# Mutations in an antibody Fv against a FeoA-like protein

The target was a bacterial ferrous iron transporter FeoA-like domain-containing protein: MSGYQNKKMRLSQLKVGSKGIVKEFTDLEMSIKLMEMGCLPGEEVKVERIAPMGDPIAINVAGYQLSLRMREASTIILL

The starting Fv had these heavy (HC) and light (LC) chains, each numbered sequentially: VH: QITLKESGPTLVKPTQTLTLTCTFSGFSPDIDRVRDSWIRQPPGKALEWLALIDWEDEKFNNPSLKSRLTVTKDTSKNQVVLTMTNMDPVDTATYYCARFLVDTKKSYWGQGTLVTVSS VL: DIQMTQSPSSLSTSVGDRVTITCRASQGIDSYVAWYQQKPGKAPKLLIYEASLLQSGVASRFSGSGSGTDFTFTISSLQPEDVATYFCQQYFGDGITFGQGTKLEIK

Co-folded model of the target and the binder:
């Protein structure tokens, strides 16, 4: 039995080339924007590129590319 | 408050290799992911980004400098080092190091060091 | 490589005047633009990022706007301490590039 609650992985923490599955969101109003952009729970996301200053973060989701700000990516929790 | 200081030679002959060291000191109360950059500025001219290294040792170089650049970190000394090969008089500039805090968007710059490349 | 074309190259105006500086990107860069102030003999200071977001501790007379390829930096009422060179910078691409700079002077 673990005595710790595992820290949840956020999209903003993935390296270039890494994949994750969207689980949930930390910000309800931001989640509406992100889901409208295609970041739905259960979708696989792959980080394609991180610009030199840490964002934009380019991801592939549902077959197309999105560019996220760091503050947007940090609200997406992964499985 | 973080402070940055560039150190290295101020006069370099053509074809020589330049090595500059950026030393970080001071206290930052926030834990943040950092990207450390080298930027130069020829007298009276625009800023030119050279290279950067991030908190995971991923490196980015200005492609126009054709791999003349190497950036490395020495965390035991709180230093970031730039090496630039085959120096030419057109490389005469003030060289700055800078630390960018990715999560809070804060930036810190050194005072700069003038490097003159001449015979 | 993304070019940033900044204008004007220099500007002389009076205390209290509105100052406008523009940058044009060679391709669409969304809002990934920063603006810097550089005083003689000093390192640049970041004023604005994400085209319009003011860095903490920066006076509210500074502002930025734009998206895509055309960006504007404004000082609403010029103060004597604003004499400096101003640079735009893009961070959309895989490398960082700066505009040529605008030298701002007081008449």
């Amino acid at each position: 039995m673990s005595g710790y609650q595992n820290k949840k992985m956020r999209l903003s923490q993935l390296k270039v080339g890494s994949k994750g599955i969207v689980k949930e969101f930390t910000d309800l109003e931001m989640s509406i924007k992100l889901m409208e952009m295609g970041c739905l729970p259960g979708e696989e996301v792959k980080v394609e590129r991180i610009a030199p200053m840490g964002d934009p973060i380019a991801i592939n989701v549902a077959g197309y590319q999105l560019s996220l700000r760091m503050r947007e990516a940090s609200t997406i929790i992964l499985l | 408050q973080i402070t940055l200081k560039e150190s290295g030679p101020t006069l370099v002959k053509p074809t020589q290799t330049l090595t500059l060291t950026c030393t970080f000191s001071g206290f930052s109360p926030d834990i943040d992911r950092v990207r450390d950059s080298w930027i130069r500025q020829p007298p009276g001219k625009a800023l030119e980004w050279l290279a950067l290294i991030d908190w995971e040792d991923e490196k980015f170089n200005n492609p126009s400098l054709k791999s003349r650049l190497t950036v490395t970190k020495d965390t035991s000394k709180n230093q970031v080092v730039l090496t630039m090969t085959n120096m030419d008089p057109v490389d005469t500039a003030t060289y700055y190091c800078a630390r960018f805090l990715v999560d809070t968007k804060k930036s810190y710059w050194g005072q700069g060091t003038l490097v003159t490349v001449s015979s | 490589d993304i070019q940033m074309t900044q204008s004007p190259s220099s500007l002389s105006t009076s205390v209290g005047d509105r100052v406008t500086i523009t940058c044009r990107a060679s391709q669409g860069i969304d809002s990934y633009v920063a603006w810097y102030q550089q005083k003689p003999g000093k390192a640049p200071k970041l004023l604005i990022y994400e085209a319009s977001l003011l860095q903490s501790g920066v006076a509210s007379r500074f502002s930025g706007s734009g998206s895509g390829t055309d960006f504007t930096f404004t000082i609403s009422s010029l103060q004597p301490e604003d004499v400096a060179t101003y640079f735009c910078q893009q961070y959309f691409g895989d490398g960082i590039t700066f505009g040529q700079g605008t030298k701002l002077e007081i008449k």

All structures and binding outcomes described here were predicted by a model, and none was measured in an experiment.

## LC S31->G

In CDR-L1, LC S31 formed a hydrogen bond with target R69. With glycine in its place, predicted affinity was far lower. The mutant could not be placed reliably on the target, so its contacts were unknown. Glycine has no hydroxyl to offer the arginine and may also have loosened the loop. The starting design remained the parent sequence.

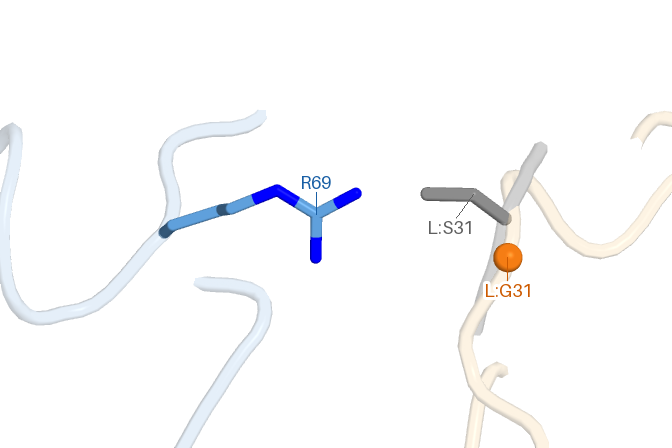
LC S31->G beside target R69, with the old side chain in gray, the new one in orange and the target in blue. Here and below, any dashes link polar atoms that lie close in one sampled model; only those that persist from model to model count as bonds in the text.

## HC R35->I

HC R35, in CDR-H1, hydrogen-bonded to the backbone of target A51 and P52 and rested against the proline. Isoleucine was predicted to diminish binding and was not kept. No dependable model of the complex emerged. A short, branched hydrocarbon cannot donate hydrogen bonds to backbone carbonyls as arginine does, which probably contributed to the loss.

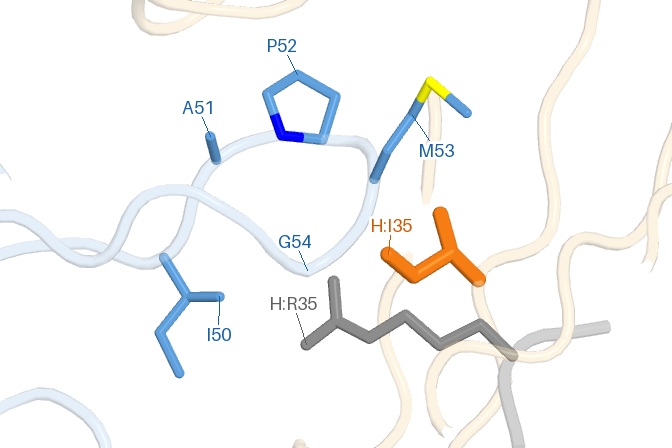
HC R35->I beside target residues I50 through G54.

## LC S31->T and LC F92->L

This mutant altered both LC S31, the hydrogen-bond partner of target R69, and LC F92 in CDR-L3, whose backbone bonded to target R49. Predicted affinity was higher, and both mutations entered the parent sequence.

LC T31 preserved the bond to target R69, while LC L92 lay against target P56 without the earlier backbone bond. Threonine retains a hydroxyl and its branching may have steadied the loop, but this comparison could not assign the gain to either mutation.

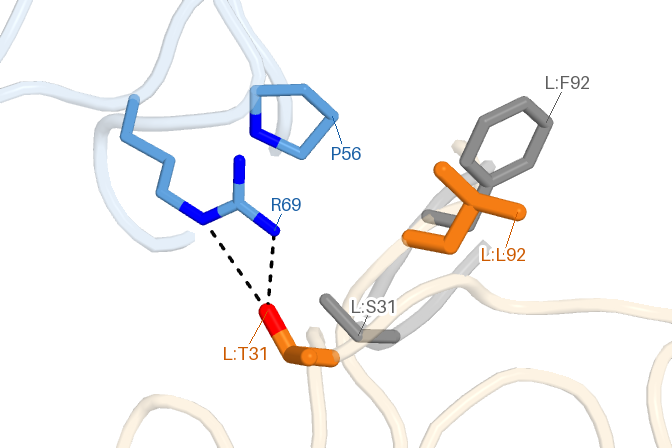
LC S31->T and LC F92->L with target P56 and R69.

## LC G93->F

LC G93, in CDR-L3, only grazed target R49, A51 and P52. Introducing phenylalanine was predicted to be severely damaging, and glycine stayed. The model found no convincing binding arrangement. There may have been no room for a ring, or the loop may have needed a backbone shape that glycine adopts most easily.

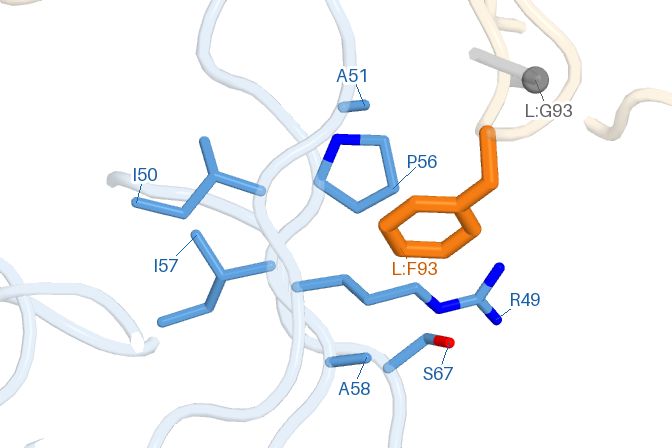
LC G93->F amid target residues including R49, I50, A51 and P56.

## LC Y91->T

The ring of LC Y91, in CDR-L3, lay against target M53. Exchanging it for threonine was predicted to boost binding, and the mutation joined LC T31 and L92 in the parent sequence.

Threonine still touched target M53. Nearby, the LC G93 backbone gained a hydrogen bond to target R49, while HC R33 lost one to the backbone of target S12. The smaller side chain may have let CDR-L3 settle more closely against the target.

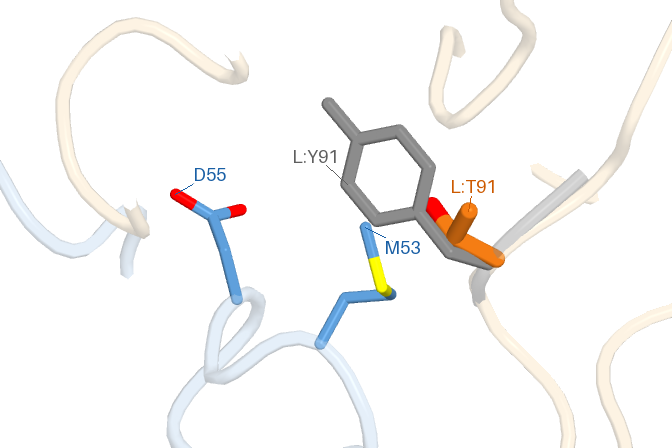
LC Y91->T near target M53 and D55.

## HC R35->K and LC D30->N

In the updated parent sequence, HC R35 bonded to the backbone of target P52 and touched M53 and G54, while LC D30 in CDR-L1 formed a salt bridge with target R69. Predicted affinity was much lower for the double mutant, which was discarded.

Its position on the target was uncertain. Lysine keeps the charge but lacks arginine's flat array of hydrogen-bond donors, and asparagine keeps aspartate's shape without its charge. Either difference could have mattered.

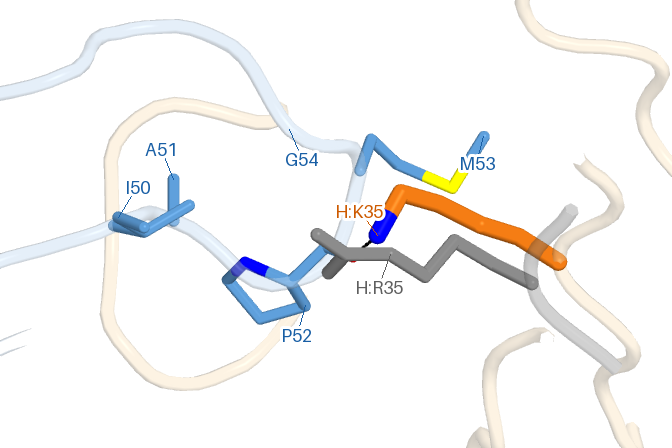
HC R35->K alongside target residues I50 through G54.

## LC Y32->F

LC Y32, in CDR-L1, nestled against target D55, P56 and R69. Removing its hydroxyl by mutation to phenylalanine was predicted to diminish binding sharply, so tyrosine was retained.

The ring still met target P56 and R69 but no longer D55, and HC R33 gained contacts with target S12 and M70. A plausible reading was that a wholly nonpolar side chain suited this charged patch poorly.

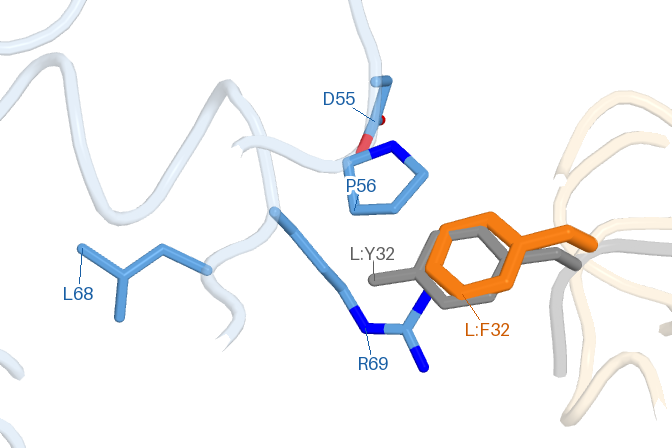
LC Y32->F with target D55, P56, L68 and R69.

## LC L92->F

LC L92 now touched target P56 and bonded through its backbone to target R49. Restoring the original phenylalanine was predicted to be advantageous. The new parent sequence thus carried only LC S31->T and LC Y91->T.

Phenylalanine kept both contacts. An unfavorable approach of LC E50 to the like-charged target D55 disappeared, as did the HC K105 salt bridge to that aspartate and the HC V102 contact with target M70. The ring may have covered the proline better, although these mixed changes left the cause unsettled.

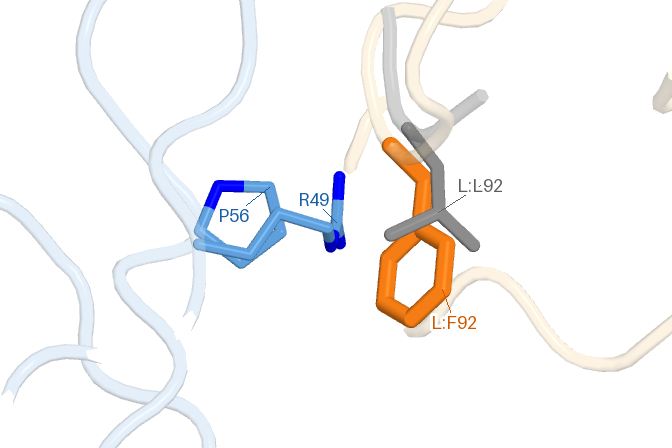
LC L92->F beside target R49 and P56.

## HC E56->I and HC F100->L

HC E56 in CDR-H2 formed a salt bridge with target K15, and HC F100 in CDR-H3 pressed against target M53. Together, the two replacements gave lower predicted affinity and were dropped.

Both new residues touched the same partners, and HC R35 gained contact with target G54, but the charge pair was gone. That loss, or the smaller surface offered to the methionine, could have been responsible.

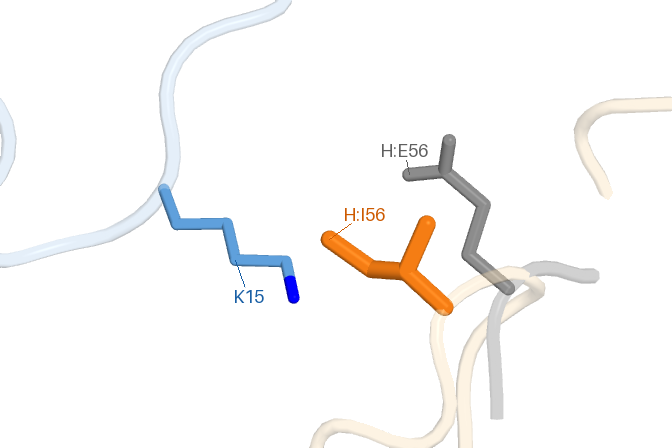
HC E56->I next to target K15.

## HC R35->M and LC E50->Y

HC R35 lay along target M53 and bonded to its backbone. LC E50, in CDR-L2, formed salt bridges with target R69 and R71. Mutating the two was predicted to be damaging, and the parent sequence stood.

HC M35 touched target M53 without the hydrogen bond, while LC Y50 bonded to target D55 and leaned on D55 and R69. Contacts with target P52 also thinned, and HC E56 lost its salt bridge. The new interactions apparently did not repay those surrendered, though neither mutation could be blamed alone.

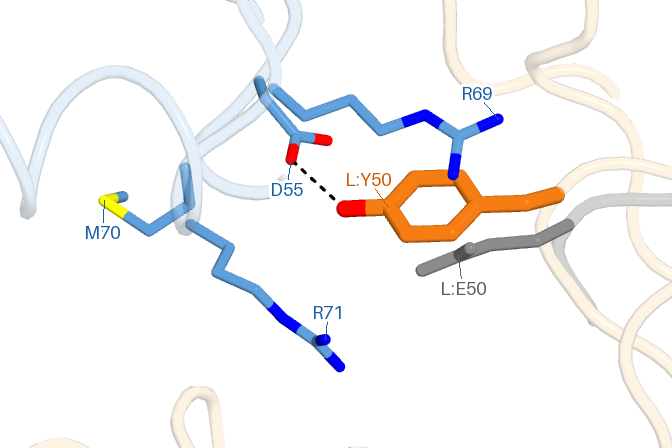
LC E50->Y among target D55, R69, M70 and R71.

## LC I96->L

LC I96, in CDR-L3, made nonpolar contact with target P52 and M53. Leucine was predicted to be tolerated, with no clear gain, so the parent sequence kept isoleucine. The isomer reached the same two residues, suggesting that hydrophobic bulk mattered more here than the position of the branch.

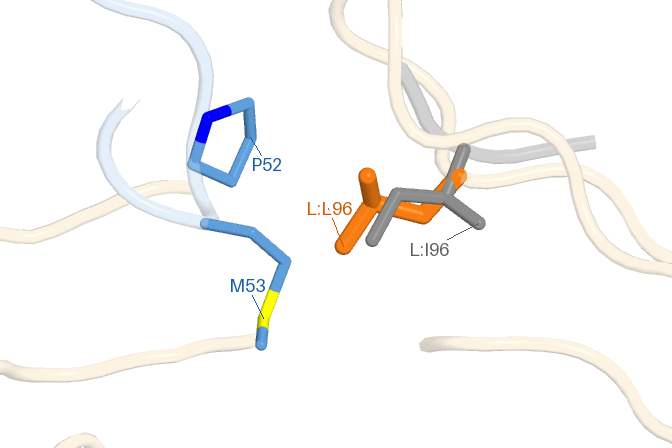
LC I96->L against target P52 and M53.

## LC Y32->N

Asparagine replaced the LC Y32 ring that lay against target D55, P56 and R69. Predicted affinity was essentially unchanged, and the mutation was not carried forward.

LC N32 touched target P56 and hydrogen-bonded to R69. Elsewhere, HC R33 gained contacts with target M70 and S74, HC L52 reached target M53, and LC I96 left target P52. Set beside the phenylalanine result, this suggested that a well-placed polar group counted for more than aromaticity, although the other adjustments may have compensated too.

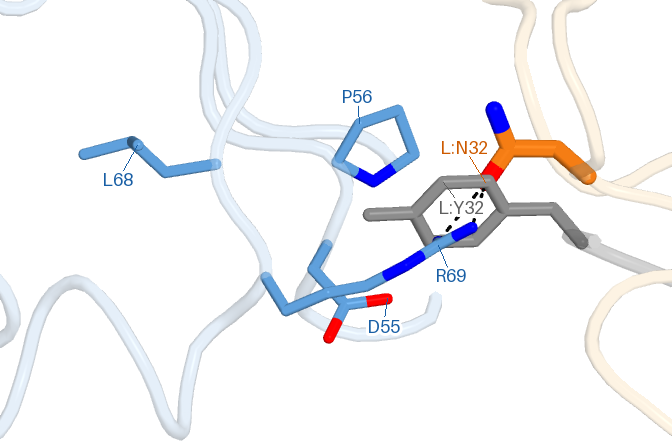
LC Y32->N with target D55, P56, L68 and R69.

## HC F60->S

HC F60, in CDR-H2, sat against target P52. The serine mutant had lower predicted affinity and was set aside. Serine still reached the proline, while HC V102 regained target M70 and HC K105 its salt bridge to target D55. A small polar group probably covered the proline ring less well than an aromatic face had.

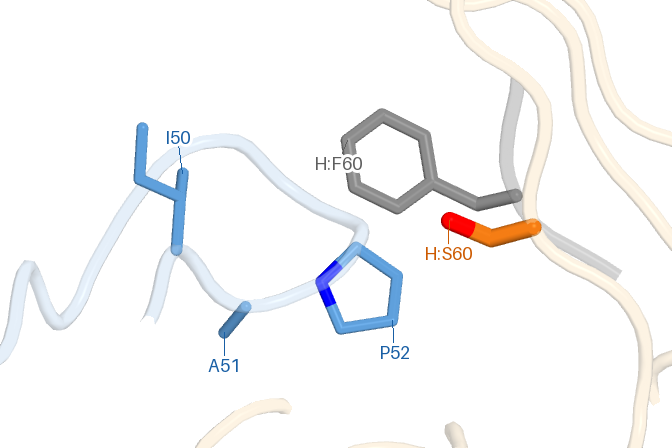
HC F60->S near target I50, A51 and P52.

## LC G93->V

Valine was placed at LC G93, which had only brushed target R49, A51 and P52. This was predicted to diminish binding greatly, and the parent sequence was unchanged.

Valine itself made little contact, but the Fv shifted on the target. HC R35 and W55 engaged target I50, while heavy-chain contacts were lost from R35 to target M53, W49 to target P52 and E56 to target K15. As with phenylalanine, the loop seemed unable to accommodate a side chain in its existing arrangement.

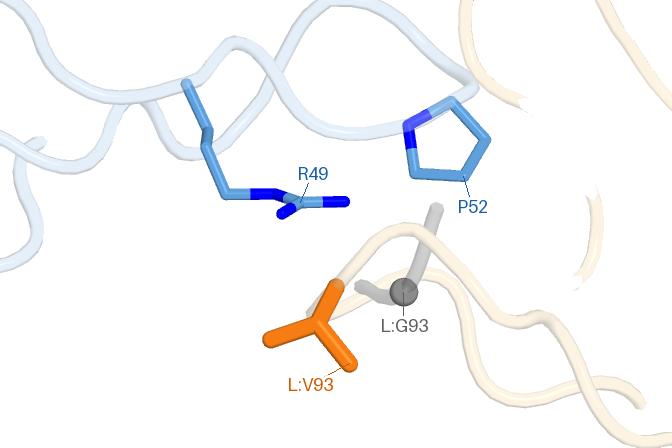
LC G93->V beside target R49 and P52.

## HC E58->M

HC E58, in CDR-H2, shared target K15 with HC E56 as a salt-bridge partner. Methionine left predicted affinity about where it had been and was not adopted. It lightly touched target V16, and HC F60 gained contact with target A51. The lost bridge may have been dispensable because HC E56 remained to pair with the lysine.

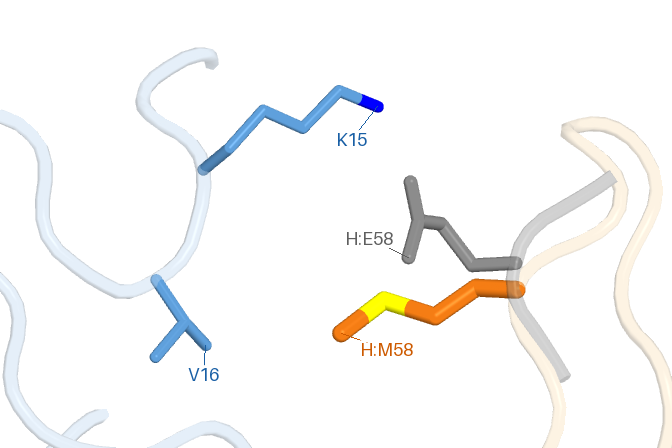
HC E58->M near target K15 and V16.

## LC Y32->W and LC D94->W

Tryptophans replaced LC Y32, which contacted target D55, P56 and R69, and LC D94 in CDR-L3, which formed a salt bridge with target R49. The pair was predicted to be highly damaging and was rejected. No trustworthy structure of the complex was obtained. Crowding by either indole and loss of the charge pair were plausible causes that could not be separated.

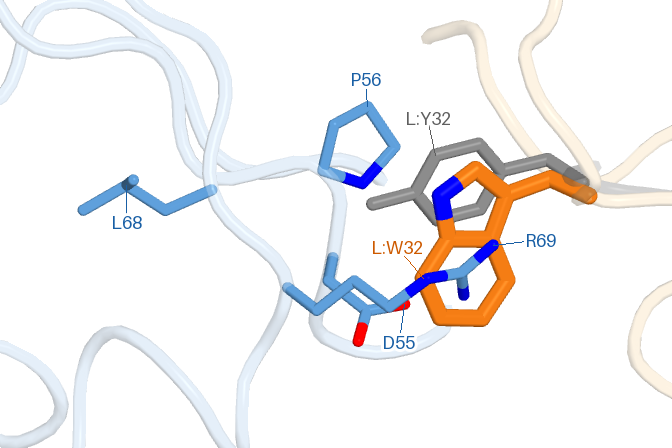
LC Y32->W, superimposed on the pose of the parent sequence, with target D55, P56, L68 and R69.

## LC Y32->H and LC F92->M

LC Y32 and F92 both lay against target P56. The tyrosine also met target D55 and R69, and the phenylalanine's backbone bonded to target R49. With histidine and methionine substituted, predicted affinity was far lower, and neither was kept.

All those contacts persisted, so they did not explain the size of the loss. Indirect effects may have contributed, since LC E50 came close to the like-charged target D55 and HC E56 lost its bridge to target K15.

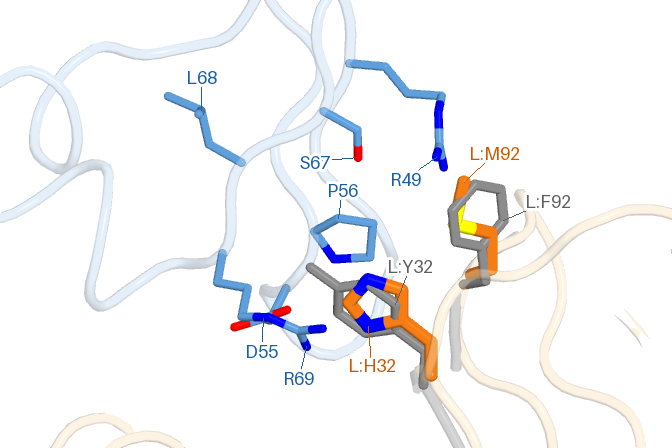
LC Y32->H and LC F92->M with target residues including R49, D55, P56 and R69.

## LC D94->I

LC D94, the salt-bridge partner of target R49, was changed on its own to isoleucine. The mutation was predicted to diminish binding markedly, and aspartate stayed.

Isoleucine touched target R49 but could not balance its charge. Across the interface, HC R33 and R35 gained bonds to the target backbone, while HC W49 and F60 parted from target P52. The salt bridge had probably helped to position the Fv as well as attract the arginine.

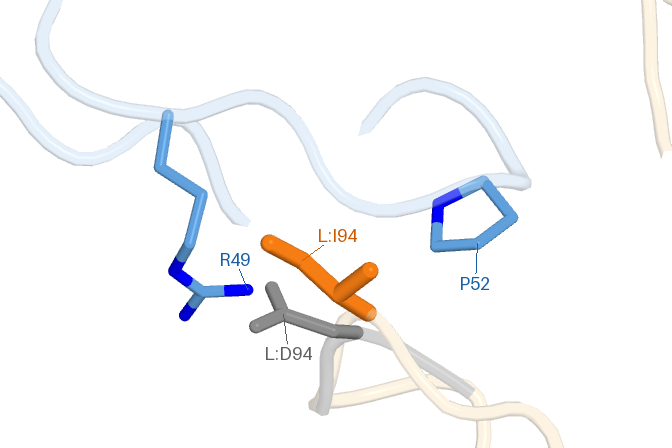
LC D94->I beside target R49 and P52.

## The final design: LC S31->T and LC Y91->T

The best design overall was the parent sequence left by LC L92->F: VH: QITLKESGPTLVKPTQTLTLTCTFSGFSPDIDRVRDSWIRQPPGKALEWLALIDWEDEKFNNPSLKSRLTVTKDTSKNQVVLTMTNMDPVDTATYYCARFLVDTKKSYWGQGTLVTVSS VL: DIQMTQSPSSLSTSVGDRVTITCRASQGIDTYVAWYQQKPGKAPKLLIYEASLLQSGVASRFSGSGSGTDFTFTISSLQPEDVATYFCQQTFGDGITFGQGTKLEIK

It differed from the start by two threonines. Its predicted affinity was far higher, and its interface was modelled with confidence.

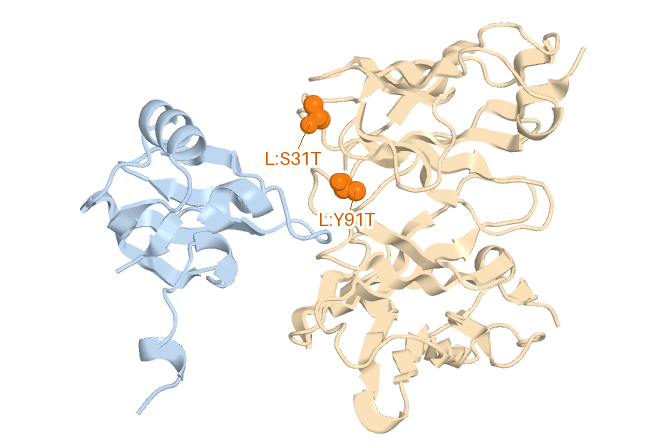
The whole final complex, with the target in pale blue, the Fv in pale orange and the side chains of LC T31 and T91 as orange spheres.

## What the target wanted from a binder

The predictions favored a largely nonpolar enclosure for the target loop at P52 and M53. HC W49, L52 and F60 surrounded the proline, HC F100 and LC T91 met the methionine, and isoleucine or leucine at LC 96 touched both. Compact threonine was preferred to tyrosine at LC 91, and arginine at HC 35 supplied a hydrogen bond to the loop's backbone.

Around this core, they favored acidic partners for the target's basic residues: LC D94 for R49, LC E50 for R69 and R71, and HC E56 for K15. Of these, only LC D94 was tested alone, and the additional acid at HC 58 was replaceable. The target patch around P56 and R69 was best served by a small hydroxyl-bearing residue at LC 31, tyrosine or asparagine at LC 32, and phenylalanine at LC 92.

The single changes predicted to be most worth avoiding were added bulk at LC G93, glycine at LC 31, phenylalanine at LC 32 and a hydrophobic replacement for LC D94. Isoleucine at HC 35 and serine at HC 60 carried smaller but clear predicted costs.